# Designing a minibinder for a Pocillopora TLDc domain-containing protein

The target is a TLDc domain-containing protein from the coral Pocillopora, possibly just one domain of it.

Target sequence: MKINGTEPTFHFNSHYWKDYEVYNLPGGETGFDELETKLPTYWDTSFSKICLGMKIGNQLNFIVINKKADSLYTLIADGQYRSTSLGRDTWKELIGSQASLQLHCNREGFNVVCNRNQYSKARIGIIGDLFYRARRCLFCTSRIGFGTGGLPDYDSSCGNEARQQSDNEEKRIRAMGYILVE

Starting binder, 67 residues: MRFAGQAYVVRNIRVDVDDDDGGAVVVTATLVNVRTGKETRVRMRYPSPRDLPRDPSRFLFRLRPVR

The two are predicted to dock like this:
Amino acid sequence: MKINGTEPTFHFNSHYWKDYEVYNLPGGETGFDELETKLPTYWDTSFSKICLGMKIGNQLNFIVINKKADSLYTLIADGQYRSTSLGRDTWKELIGSQASLQLHCNREGFNVVCNRNQYSKARIGIIGDLFYRARRCLFCTSRIGFGTGGLPDYDSSCGNEARQQSDNEEKRIRAMGYILVE
Amino acid sequence: MRFAGQAYVVRNIRVDVDDDDGGAVVVTATLVNVRTGKETRVRMRYPSPRDLPRDPSRFLFRLRPVR
Repeated sequence: MKINGTEPTFHFNSHYWKDYEVYNLPGGETGFDELETKLPTYWDTSFSKICLGMKIGNQLNFIVINKKADSLYTLIADGQYRSTSLGRDTWKELIGSQASLQLHCNREGFNVVCNRNQYSKARIGIIGDLFYRARRCLFCTSRIGFGTGGLPDYDSSCGNEARQQSDNEEKRIRAMGYILVE
Repeated sequence: MRFAGQAYVVRNIRVDVDDDDGGAVVVTATLVNVRTGKETRVRMRYPSPRDLPRDPSRFLFRLRPVR
């Protein structure tokens, strides 16, 4: 699966996360370029590892998740949150040295949503917030991920968005995303 | 190396162990698309040495496109 963070195609609310529709099959044969694609492998391929990549300029950064599943569809399509335990520093490696997240919340995984609907969300990723304890994950205005949405930028679909007191200043980094399975 | 119907030359392969993180392994390389000559620098973080391919020049990514 290939996601351009400047395009709406695979935004968090896209139907492509929840159905068996392909998108731009020829884009599956063009490598690490900027063409978006969703292949049948989203729903028909089992795996034991997920390789997540983001390209910014000519730098392509990957992280690996040891996760066994029948498909990405089974992890994502029902909209249920499924946690990971990679940690914020691992998610930040997708972006590199410019990565920025608010210090708190740190909810990560699949179908990650802030407790308030208008705030940051990701189909795969991590969200950050200013607040700890009772207000935790209420007003998330930072994220790194794939299939993103909500504040601080409703239009960004892949990359890093960061506002208010993020750990490396405010950032608006739209990335080209690659989701691979092994 | 092949990925998604494209052939790449893999150059400048380096493997580093992250001392601070339980032996996480980072592979860096340059991919050169054989058809276009375009260069992409790649950094790949593996959680442990056990996750590395046997041959680091074959850090293969398999989407299941048509072969």

The site centers on the target strand carrying Leu60, Phe62 and Val64, which pairs with the binder's fifth strand. The target's Phe32 and Leu180 add hydrophobic surface, while its Lys49 and Glu93 offer charges.

All structures and binding effects here are predicted by computation, not measured. Each trial makes replacements in the baseline, the best binder so far.

## Trial 1: p.Pro47Ile and p.Phe61Val

Binder Pro47 rests against target Val64, whereas binder Phe61 has no lasting contact. The modelled interface deteriorates sharply. Ile47 only grazes the target, and binder Tyr46 also loses Val64. Proline may shape the strand's exit, though the second replacement could contribute.

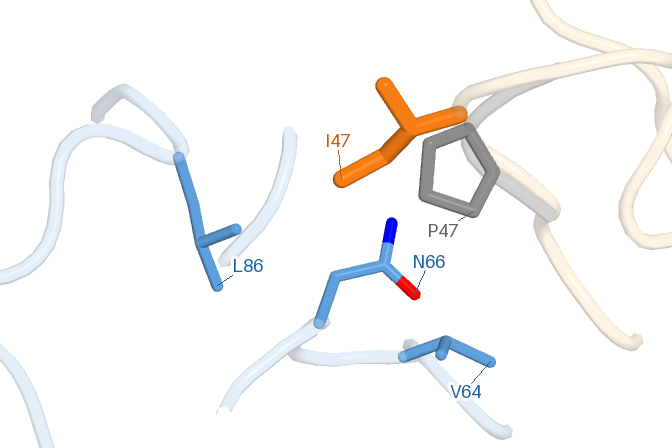
p.Pro47Ile near target Val64, Asn66 and Leu86, with the old side chain gray, the new one orange and target residues blue. Each close-up shows one of several predicted models, with close polar atoms joined by dashes; a bond that most other predictions lack is treated as absent in the text.

## Trial 2: p.Arg62His and p.Leu63Phe

Binder Arg62 brushes target Val181 and Glu182, and Leu63 lies against target Leu180. Predicted affinity is higher, and this variant becomes the baseline. His62 makes little contact, but Phe63 reaches target Lys49, Cys51, Val64 and Leu180 through Glu182. The broad ring probably fills this patch better, although the replacements are not tested separately.

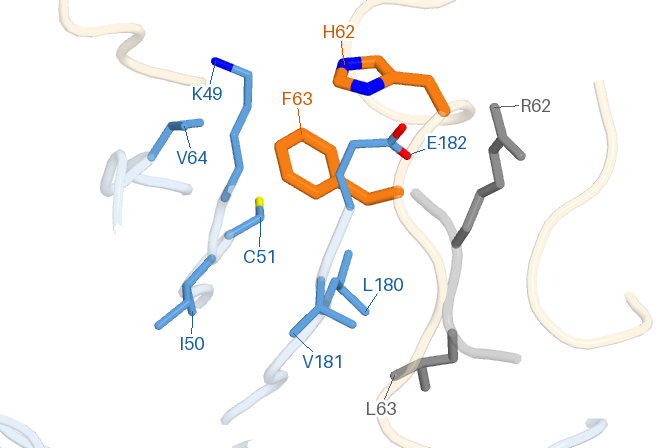
p.Leu63Phe and p.Arg62His near target Lys49, Cys51 and Leu180, with the old binder laid onto the new pose.

## Trial 3: p.Gly5Arg and p.Leu31Ile

Binder Gly5 hydrogen-bonds through its backbone to target Glu29, and Leu31 touches target Phe32. Predicted affinity is essentially unchanged, so the baseline stays. Ile31, similarly hydrophobic, keeps Phe32. Arg5 finds no steady partner, suggesting that the lost bond is dispensable or offset elsewhere.

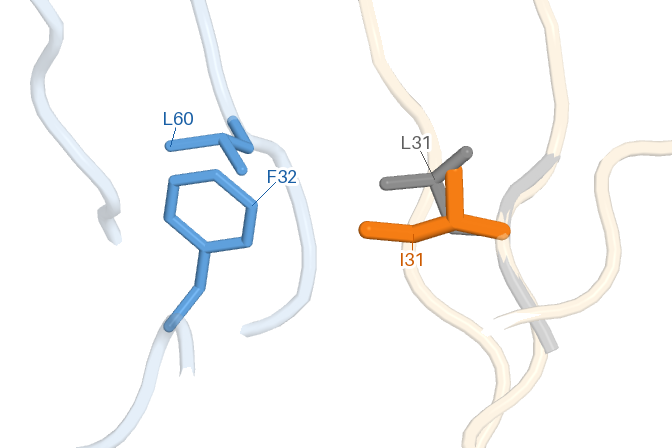
p.Leu31Ile beside target Phe32 and Leu60.

## Trial 4: p.Thr40Asn and p.Arg64Leu

Binder Thr40 sits against target Leu60, while Arg64 pairs its backbone with target Val181. The variant is about level by the score and is not adopted. Asn40 keeps Leu60 and bonds to the backbone of target Asn58, but Leu64 loses its pairing. Gain and loss may cancel.

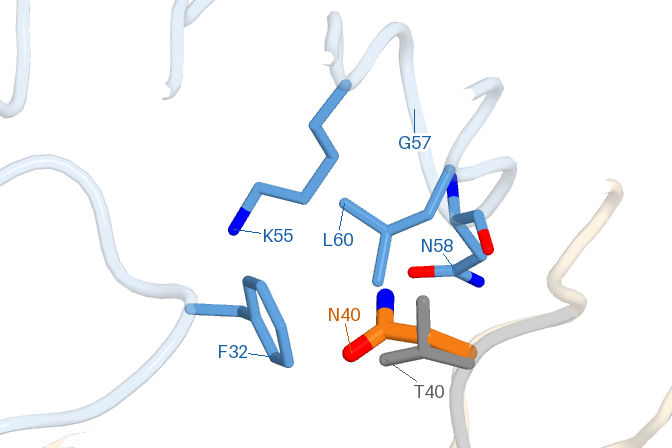
p.Thr40Asn near target Lys55, Asn58 and Leu60.

## Trial 5: p.Gln6Asn and p.Arg43Leu

Binder Gln6 bonds to the backbone of target Glu29. Arg43 pairs with the target strand and forms a salt bridge to its Glu93. The result is a poorer predicted binder. Both positions keep their hydrogen bonding, but uncharged Leu43 cannot form the salt bridge, a plausible cause.

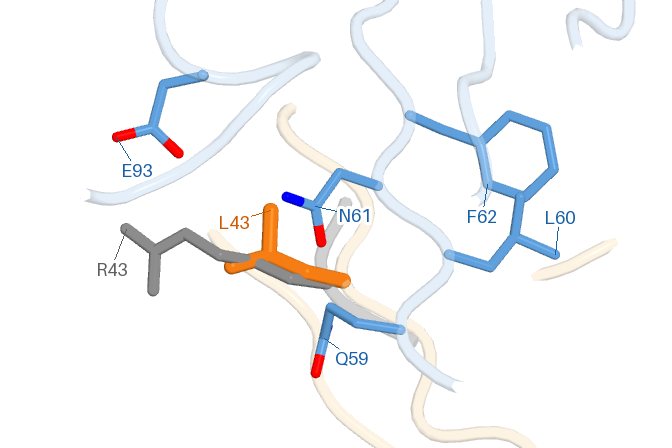
p.Arg43Leu near target Asn61 and Glu93.

## Trial 6: p.Phe3Tyr, p.Leu31Arg and p.Val66Leu

Binder Phe3 and Leu31 both touch target Phe32. In this baseline, Val66 contacts target Met1, Thr41, Leu72 and Ile179, among others. The variant is far inferior by the score, and its placement on the target is uncertain. Putting charged arginine against hydrophobic Phe32 is a reasonable suspect, but no reliable contacts confirm it.

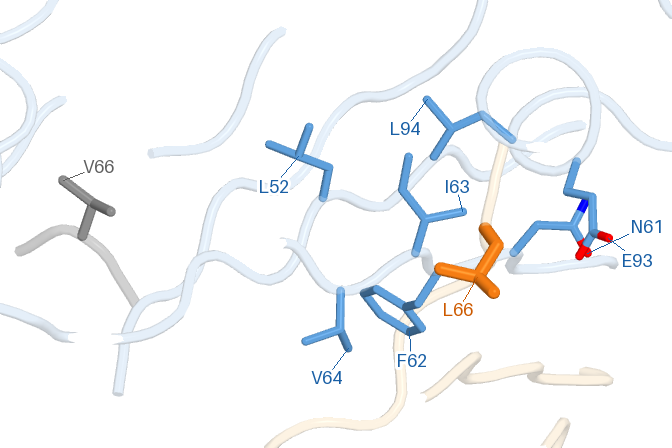
p.Val66Leu near target Asn61, Phe62 and Glu93, with the variant laid onto the earlier design's pose.

## Trial 7: p.Phe3Tyr, p.Lys38Pro and p.Asp51Phe

Binder Phe3 covers target Phe32 and Leu180, and Lys38 lies near like-charged target Lys55. Asp51 forms a salt bridge with target Lys49 and a hydrogen bond with Asn66. Predicted affinity falls. Tyr3 keeps its contacts and Pro38 removes the charge pairing, but Phe51 merely leans on its polar neighbors. Losing aspartate's bonds may be the cost, as may proline in a strand.

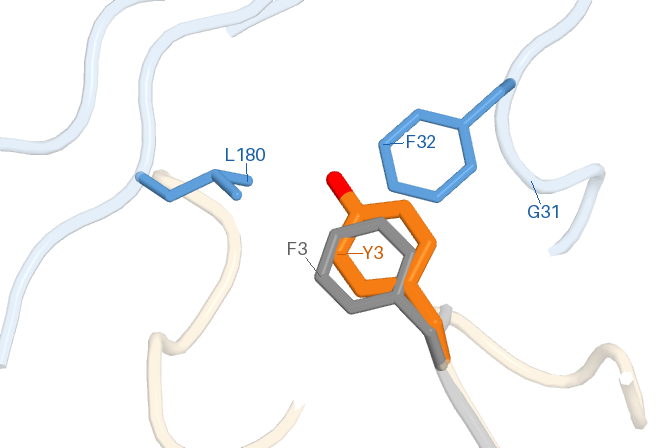
p.Phe3Tyr beside target Gly31, Phe32 and Leu180.

## Trial 8: p.Arg45Lys, p.Leu60Met and p.Phe63Met

Binder Arg45 pairs with the target strand and touches its Glu93. Binder Leu60 meets target Phe32 and Phe62, and Phe63 fills the patch around target Cys51. The modelled interface deteriorates. Lys45 preserves the pairing, but Met60 disengages and Met63 shifts toward the two target phenylalanines. Flexible methionines apparently cover this surface less well.

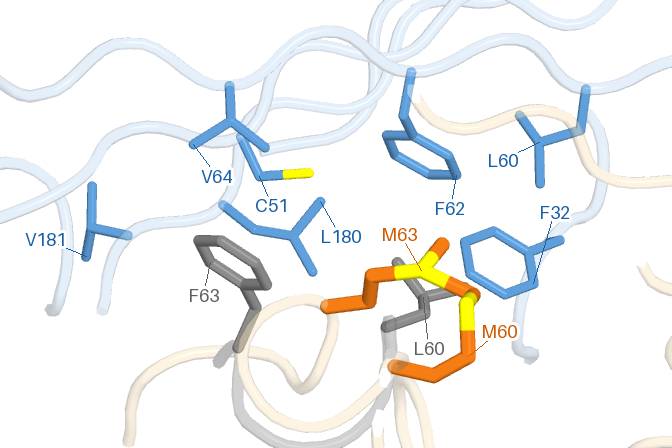
p.Phe63Met and p.Leu60Met near target Phe32, Cys51, Phe62 and Leu180.

## Trial 9: p.Pro47Tyr and p.Leu60Glu

Binder Pro47 touches target Val64, and binder Leu60 lies against target Phe32 and Phe62. This is a much poorer predicted binder, with no trustworthy docking arrangement. Burying a carboxylate against aromatic rings is probably costly, and losing the proline may add to that.

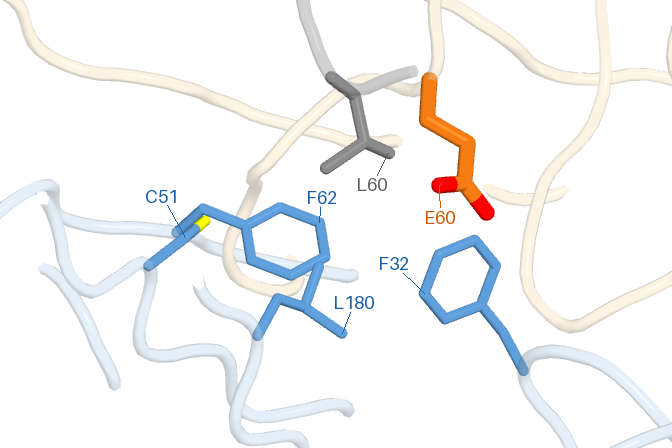
p.Leu60Glu near target Phe32 and Phe62, with the variant laid onto the earlier design's pose.

## Trial 10: p.Tyr8Trp and p.Arg43Ile

Binder Tyr8 touches target Phe32 and bonds to its backbone, while Arg43 bridges to target Glu93. The variant is inferior by the score. Trp8 keeps only the packing, and Ile43 only the strand pairing. Either lost polar interaction could matter, though the salt bridge also disappears in trial 5.

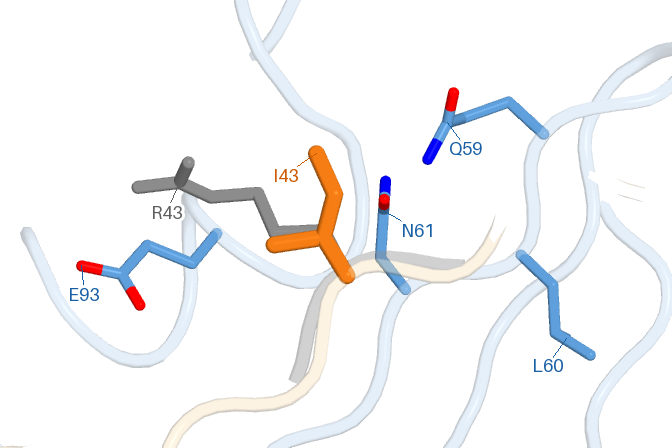
p.Arg43Ile near target Asn61 and Glu93.

## Trial 11: p.Arg41Pro and p.Val66Leu

Binder Arg41 pairs with the backbones of target Asn58 and Leu60, and Val66 with those of target Met1 and Ile179. Predicted affinity hardly moves, and the baseline stands. Pro41 lacks an amide hydrogen and gives up the Asn58 bond, but nestles against target Asn58 and Gln59, perhaps compensating. Leu66 occupies much the same place as valine.

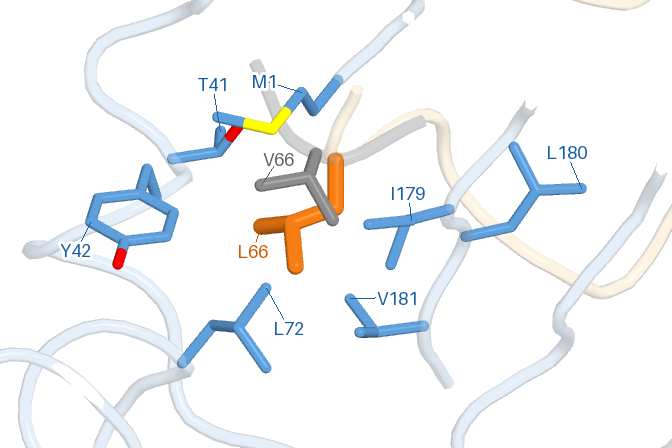
p.Val66Leu near target Met1, Thr41, Leu72 and Ile179.

## Trial 12: p.Arg41Thr, p.Phe63Leu and p.Val66Pro

Binder Arg41 and Val66 both make backbone bonds to the target, and Phe63 spans its Cys51 patch. Predicted affinity is much lower. Thr41 keeps its pairing, but Leu63 leaves that patch's Cys51 and Val64, and Pro66 retains only target Thr41. The binder's tail probably suffers from losing both anchors.

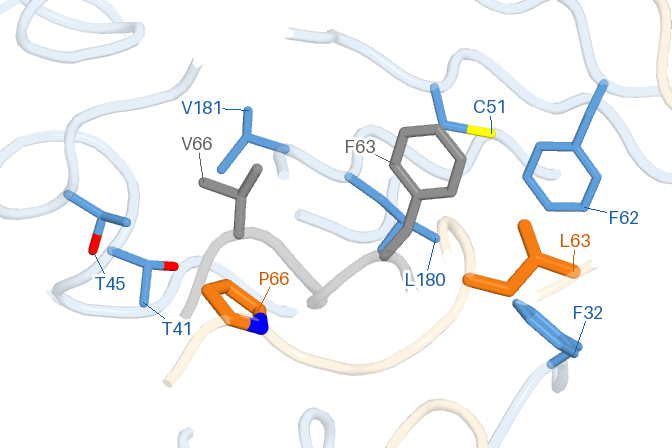
p.Phe63Leu and p.Val66Pro near target Phe32, Thr41, Phe62 and Leu180.

## Trial 13: p.Leu31Phe, p.Pro47Val and p.Phe63Ser

Binder Leu31 touches target Phe32, Pro47 meets target Val64, and Phe63 covers the Cys51 patch. The modelled interface deteriorates greatly. Phe31 keeps its partner, but Val47 scarcely reaches the target and Ser63 has no stable contact. Small, polar serine seems a poor substitute for the ring, and proline's removal may compound the loss.

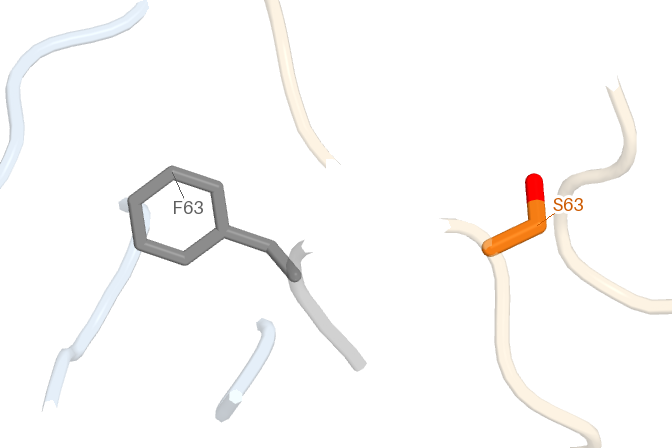
p.Phe63Ser, with the old binder laid onto the new pose and no target residue close enough to draw.

## Trial 14: p.Arg41Pro, p.Ser57Arg and p.Val66Phe

Binder Arg41 pairs with the target strand, Ser57 has no steady contact, and Val66 sits by target Thr41 and Ile179. The variant is superior by the score and becomes the baseline. Pro41 behaves as in trial 11, and Arg57 stays unengaged. Phe66 moves to target Met1, Lys2, Gly28, Phe32, Tyr178 and Leu180. This aromatic packing may explain the gain, though an indirect effect of Arg57 remains possible.

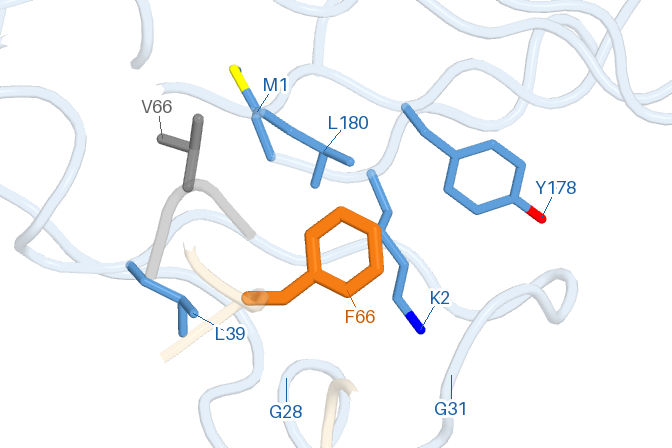
p.Val66Phe near target Met1, Lys2, Tyr178 and Leu180, with the old binder laid onto the new pose.

## Trial 15: p.Gln6Lys, p.His62Ser and p.Phe66Leu

Binder Gln6 bonds to the backbone of target Glu29, His62 now bonds to target Glu182, and Phe66 lies against target Phe32 and Tyr178. Predicted affinity is lower. Both hydrogen bonds vanish, and Leu66 returns to the spot valine occupied. All three losses may contribute.

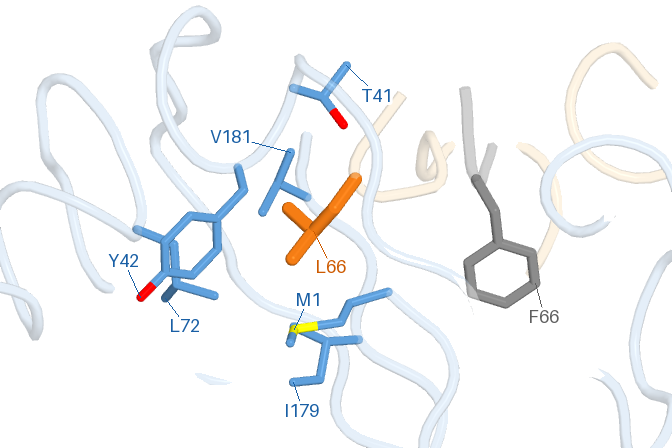
p.Phe66Leu near target Thr41, Leu72 and Ile179, with the old binder laid onto the new pose.

## The overall best design

The best design comes from trial 14 and carries p.Arg41Pro, p.Ser57Arg, p.Arg62His, p.Leu63Phe and p.Val66Phe. It is a far better predicted binder than the start, with a confidently modelled interface.

Final sequence: MRFAGQAYVVRNIRVDVDDDDGGAVVVTATLVNVRTGKETPVRMRYPSPRDLPRDPRRFLFHFRPFR

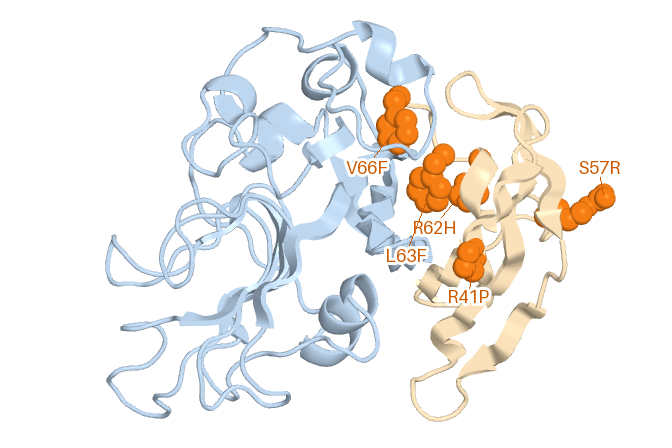
The final complex, with the target pale blue, the binder pale orange and side chains that differ from the start as orange spheres.

## What this target wants from a binder

Because every trial combines replacements, preferences at single positions are inferences. The predictions favor binder residues 41 to 45 pairing with the target strand from Leu60 to Val64, followed by proline at 47. They favor binder Arg43 facing target Glu93, and binder Asp51 facing target Lys49 and Asn66.

The binder's tail does best with phenylalanine at 63 for the target's Cys51 patch and at 66 for the surface around its Tyr178. Binder positions 3, 31 and 60 suit hydrophobic side chains against target Phe32, with leucine preferred at 60.

The predictions argue against charges at binder positions 31 and 60, smaller side chains at 63, proline at 66, replacing Pro47, and trading salt bridges for hydrophobic contact.